Student: What chemical problem does this site on the YdhG-like domain-containing protein from Gammaproteobacteria pose?

Tutor: It mixes aromatic side chains with polar loops and positive charges, so a binder must cover greasy surface while satisfying the polar groups nearby. All structures and binding effects here are computed, not measured.

Student: The target is: MKPTIESYLASLADDRQPAMTKLRSAIVNNLPSGFEEIMENMPSYVVPLSLFPAGYHCTPNTPLPFISFASQKNFVALYHFGMYADQELKDWFVAEYPKHMKTKLDMGKSCVRFKKPDQIPFELIAELAARRTVDEWLACYQNVKPR

The starting minibinder is: MYKKSKKLAIKLLKFMMKKGPFPFLFKKQGKKILKAYRKGEEISDKDFDNFMELLEVHADFAVDKFKDKKGEEIADKLEKLLEELLEEYKKEKQ

Co-folded model of the target and the binder:
């Protein structure tokens, strides 16, 4: 039986639950229309197959992902597939980060890591969540990944 | 043609199956690759590219999951295999 987002959040340690709940709110309240919140193995935001039937080319019959987040052992992780594929979006986020945070940005190719749950830039993440519409994400995705 | 990278990918997938949790993020595509290998078939370059993208995007999650479940020594071995595979893939893709 797969968890709900609510049961997932409830299963987290006390020092992670507030941060993860705020992170969900920052994303959900700011995502453009058309993205769908799902829970497979972590909270995820996707372009549903009803809007993009081709789906994610890496995993057949899977909605195209946009954002996911998870509580990892040593950090809270935000996975943003848009920043992996869209260099302009990534550059914007990197440039904006120090305006919100004194901590050094800990970023991989599509993953942003926050070691301290009380040091997450929720306002910046809300802005990031809002910065690409479904159509903009699809255009970027289709330009990078052949169908 | 990804001859060396495909061999390294099989090595990585066998390591993940033998040593620790098979991360759910790779499970579907990893099983597809292993199934083809066990039949003596070679996966298409397109399917391999899809797997490598999934691996590159989620590498940090996989290493952290192994560290959490199996300890730092085994996770370090996984991380080294991932680095070797990703480096060889970049060479062969050029």

The first candidate makes binder substitutions F24->W and L25->F. What happens?

Tutor: F24, in helix 2, rests on target N41 and M42, while L25 has no steady partner. Predicted affinity is about unchanged, so the start remains the running best. The variant has no reliable pose to interpret.

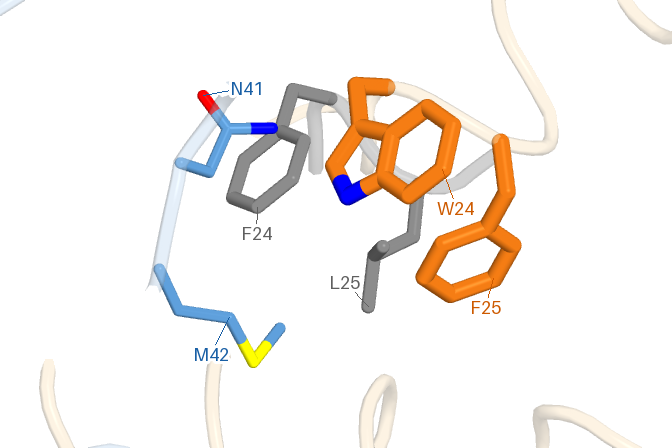
Binder F24->W and L25->F near target N41 and M42, with old side chains gray, new ones orange and target residues blue. In every panel, a dashed line is a polar contact in that particular model; the description keeps to bonds found in a majority of the models.

Student: What about F61->M with K65->M?

Tutor: Both are in helix 3, where F61 lies against target M42 and Y79 and K65 makes no lasting contact. Predicted affinity rises sharply, making this the running best. M61 keeps both partners, M65 reaches target N41 and M42, and binder L25 now meets target Y56. Flexible, nonpolar methionines probably mold to this patch, though neither earns the credit alone.

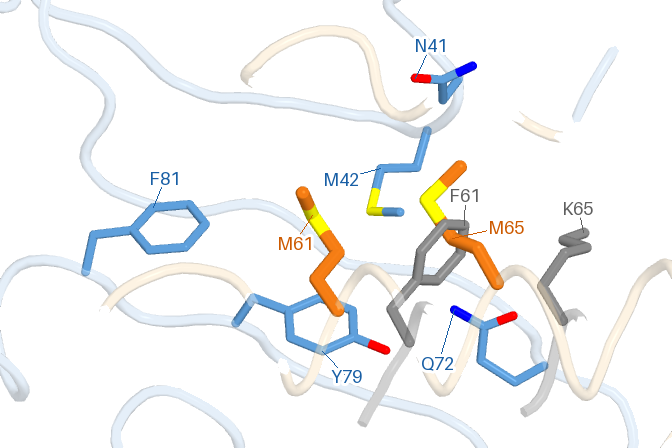
F61->M and K65->M with target N41, M42, Q72, Y79 and F81.

Student: And F22->L with D60->W?

Tutor: F22, in a loop, grazes target N41. D60, in helix 3, hydrogen-bonds to the backbone of target K109 and touches C111. Predicted affinity falls steeply, and no dependable pose emerges. Tryptophan may be too bulky and lacks the acidic oxygens, but F22->L could contribute.

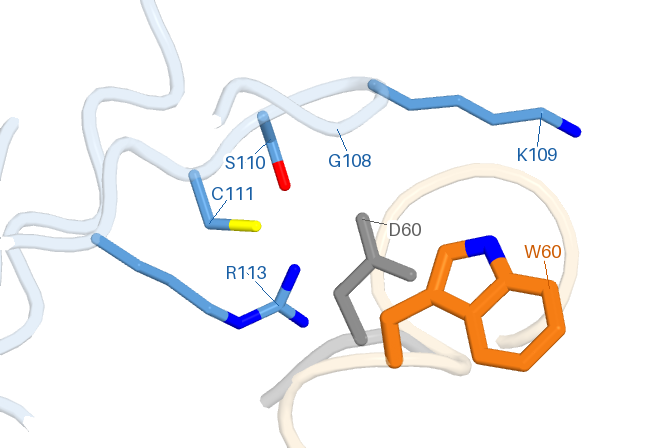
D60->W, laid onto the earlier pose, beside target K109, C111 and R113.

Student: How about E53->A with D60->I?

Tutor: Besides D60's contacts, this involves E53 in helix 3, which hydrogen-bonds to target H57 and touches C58 and P146. Again predicted affinity falls a long way, with the pose uncertain. Both candidates lacking D60 suffer, suggesting its carboxylate matters, although neither isolates it.

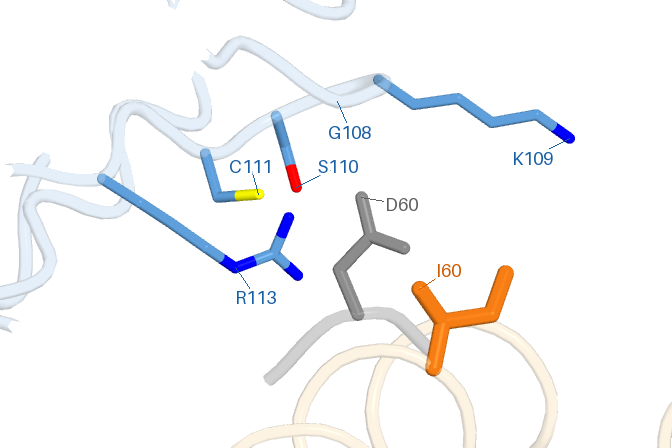
D60->I, laid onto the earlier pose, near target K109, S110 and R113.

Student: What does D68->K do?

Tutor: D68, late in helix 3, touches target Q72 and K73 and hydrogen-bonds to the K73 backbone. Predicted affinity falls. The lysine bonds to the backbone of target S71 and keeps Q72 but loses K73, plausibly because like charges repel.

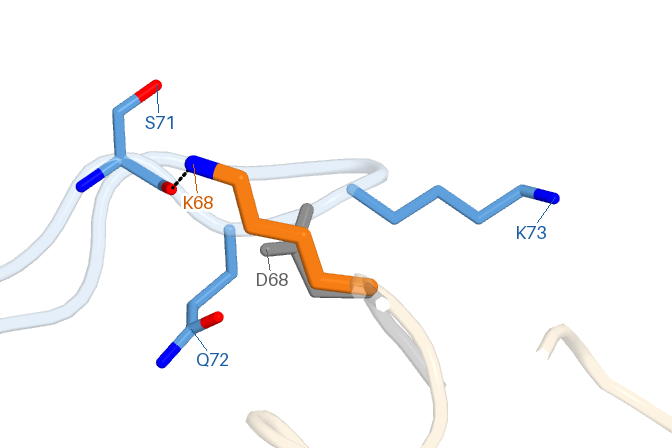
D68->K with target S71, Q72 and K73.

Student: And H58->Q?

Tutor: H58, midway along helix 3, sits against target Y56 and F81 and hydrogen-bonds to Y56. There is a large fall in predicted affinity. Glutamine keeps the hydrogen bond, but the packing disappears and the binder shifts. The flat ring seems to matter as well as its polarity.

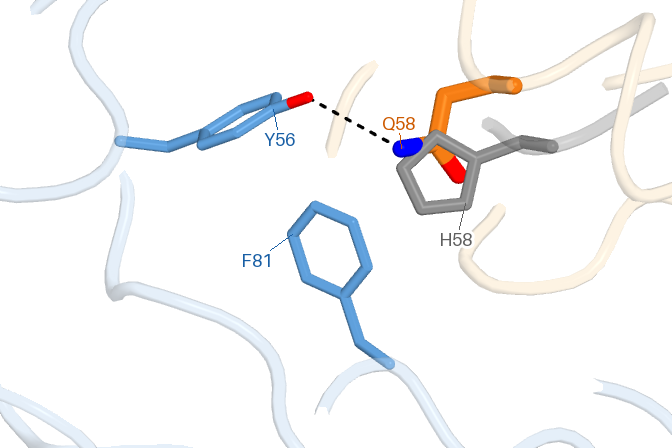
H58->Q beside target Y56 and F81.

Student: What about K67->R?

Tutor: K67, in helix 3, only brushes target K73. Predicted affinity rises, and R67 joins the running best. It lightly touches target K73 and N74, too little to explain the gain.

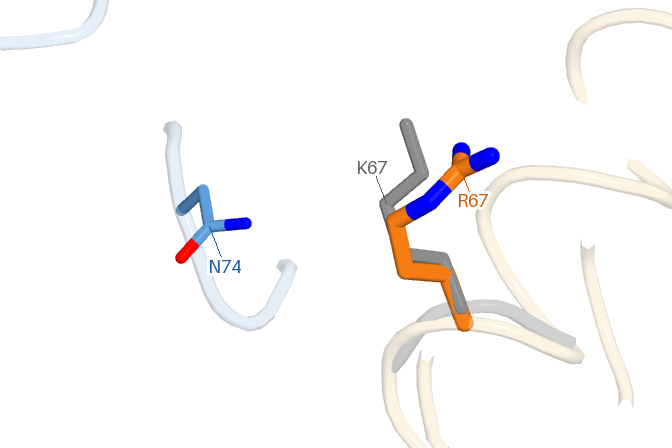
K67->R near target N74.

Student: How do L12->F and V57->F fare?

Tutor: L12, in helix 1, has no steady target contact. V57, in helix 3, nestles against target Y84, its backbone bonding to S110. Predicted affinity falls heavily. F57 adds target Y56 and F81, but helix 2 loses hydrogen bonds to target N41 and N61. The ring may wedge the binder out of place, or F12 may disturb its fold.

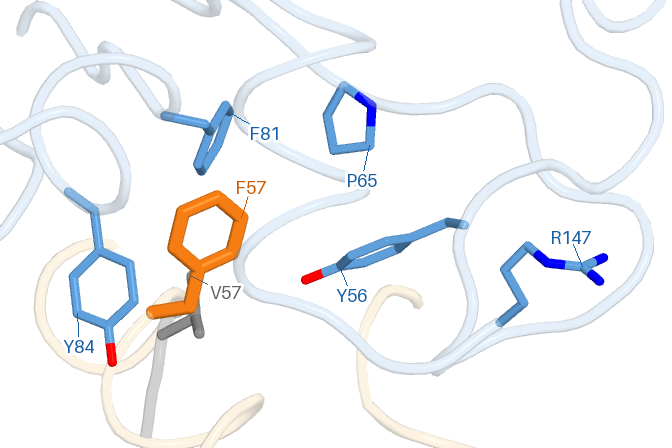
V57->F among target Y56, F81 and Y84.

Student: And Q29->L with M65->Y?

Tutor: Q29, in helix 2, touches target T59 and makes a backbone hydrogen bond with it, while M65 covers target N41 and M42. Here predicted affinity falls. L29 only skims target C58 and T59, and Y65 hydrogen-bonds to N41 but leaves M42. Either loss could be responsible.

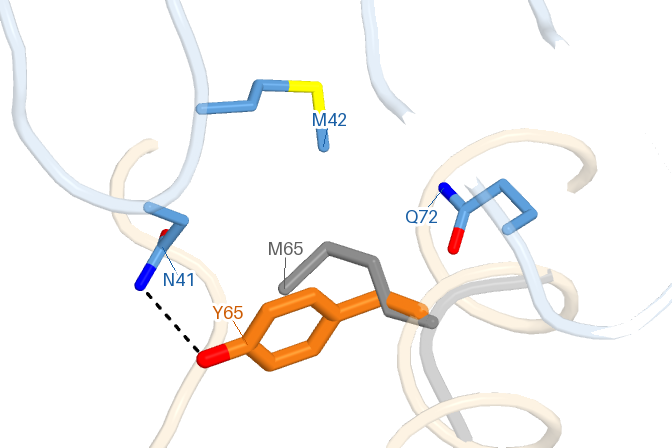
M65->Y with target N41, M42 and Q72.

Student: What follows from L25->A with L54->E?

Tutor: L25 leans on target Y56, and L54, in helix 3, on Y56, C58 and T59. The pair makes predicted affinity fall markedly. A25 hardly reaches T59, while E54 hydrogen-bonds to Y56 but loses T59. Shrinking one leucine and charging the other probably weakens a shared hydrophobic patch.

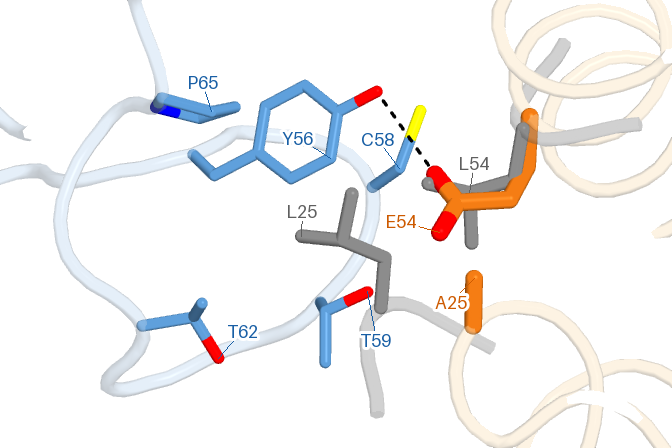
L54->E and L25->A with target Y56, C58 and T59.

Student: And K28->W with L54->Q?

Tutor: K28, in helix 2, touches target P60 and hydrogen-bonds to the backbone of P60 and N61. L54 has the same three partners. Predicted affinity falls far. W28 lies on target T59 and P60 without those bonds, and Q54 loses T59. Even an uncharged polar group may suit position 54 poorly, though K28's loss confounds that reading.

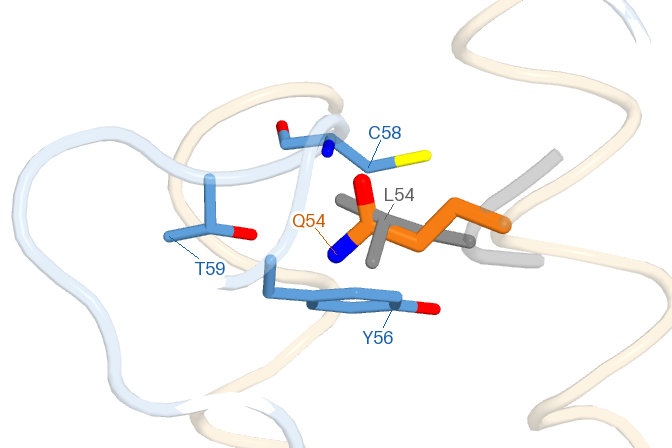
L54->Q with target Y56, C58 and T59.

Student: What about K28->Q with E53->Y?

Tutor: K28 holds that same loop, and E53 hydrogen-bonds to target H57. Predicted affinity falls. Y53 spreads over target Y56, H57, Y84, Y141 and P146 without the hydrogen bond, and Q28 scarcely meets the loop. Wider contact apparently cannot replace these polar links.

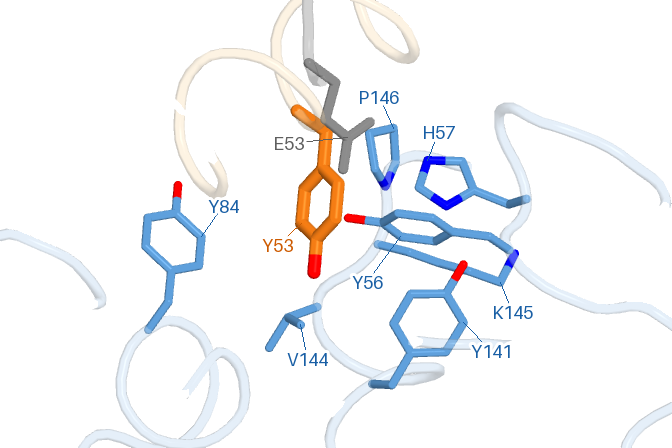
E53->Y with target Y56, H57, Y84, Y141 and P146.

Student: And Q29->Y with M65->S?

Tutor: Q29 contacts target T59, and M65 contacts target N41 and M42. The fall in predicted affinity is large. Y29 moves to target C58, and S65 just grazes M42 and Q72. Serine is probably too short to cover the patch, though the tyrosine may share the blame.

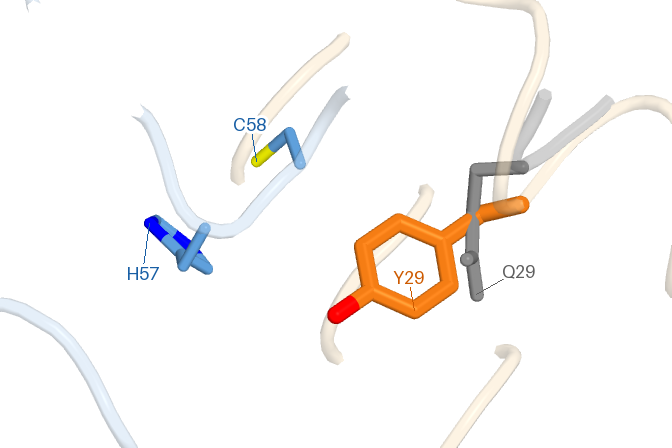
Q29->Y near target H57 and C58, with the old binder laid onto the new pose.

Student: How about L25->F with M65->W?

Tutor: L25 rests on target Y56, and M65 on target N41 and M42. Predicted affinity falls sharply. F25 trades Y56 for target P65 and F81, and W65 keeps only N41. Like tyrosine and serine, tryptophan loses firm contact with M42, a possible common cause. L25->F was also in the first, neutral candidate, before L25 had a partner.

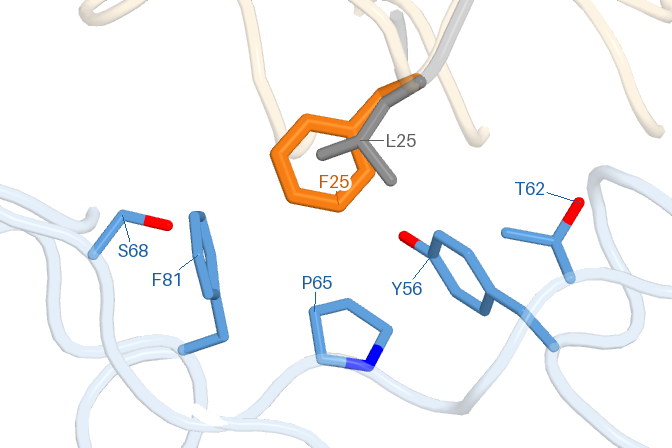
L25->F with target Y56, P65 and F81.

Student: And F24->N with E72->D?

Tutor: F24 touches target E40 and N41, with a backbone hydrogen bond to N41. E72, in helix 4, is only in glancing contact with target N74. Predicted affinity rises, giving a new running best. N24 keeps the N41 contacts and hydrogen-bonds to E40, D72 forms a salt bridge with target K73, and binder D60 gains one with target R113. Better polar pairing is the likely reason, but the two contributions cannot be separated.

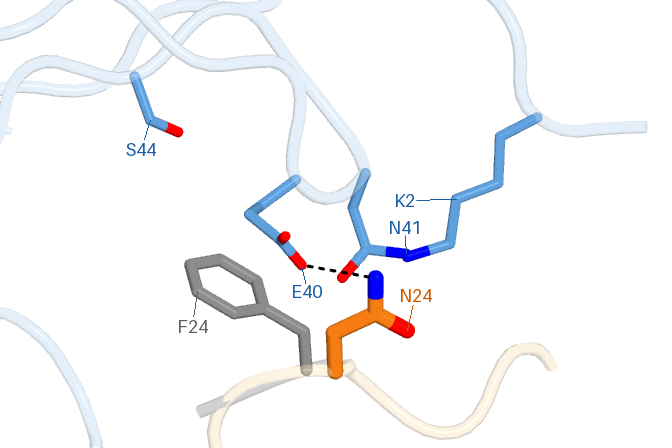
F24->N with target E40, N41 and S44.

Student: Which design is best overall?

Tutor: That last candidate, carrying F24->N, F61->M, K65->M, K67->R and E72->D. Its predicted affinity is far above the start's, and its modelled interface is confident. Its sequence is: MYKKSKKLAIKLLKFMMKKGPFPNLFKKQGKKILKAYRKGEEISDKDFDNFMELLEVHADMAVDMFRDKKGDEIADKLEKLLEELLEEYKKEKQ

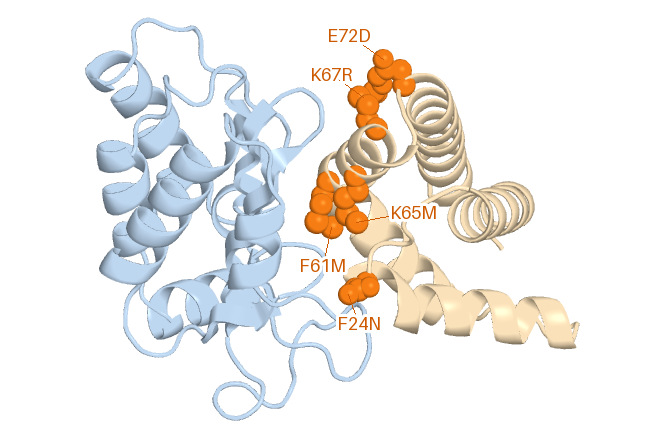
The final complex, with the target pale blue, the binder pale orange and side chains that differ from the start as orange spheres.

Student: So what does this target want from a binder?

Tutor: The predictions favor a closely fitted center: binder L25 and L54 on target Y56, a compact V57 on target Y84, H58's ring against target Y56 and F81, and methionines at 61 and 65 over target M42. Around it they favor polar partners: binder N24 for target E40, K28 for the target's P60 and N61 backbone, E53 for target H57, D60 for target K109 and R113, and D68 and D72 for target K73. Q29 stays beside target T59, and arginine is preferred at 67 for unclear reasons.

They argue against positive charge at 68 and glutamine at 58. Less certainly, since those substitutions came in pairs, they argue against polar groups at 54, nonpolar ones at 60, and large rings at 57 or 65.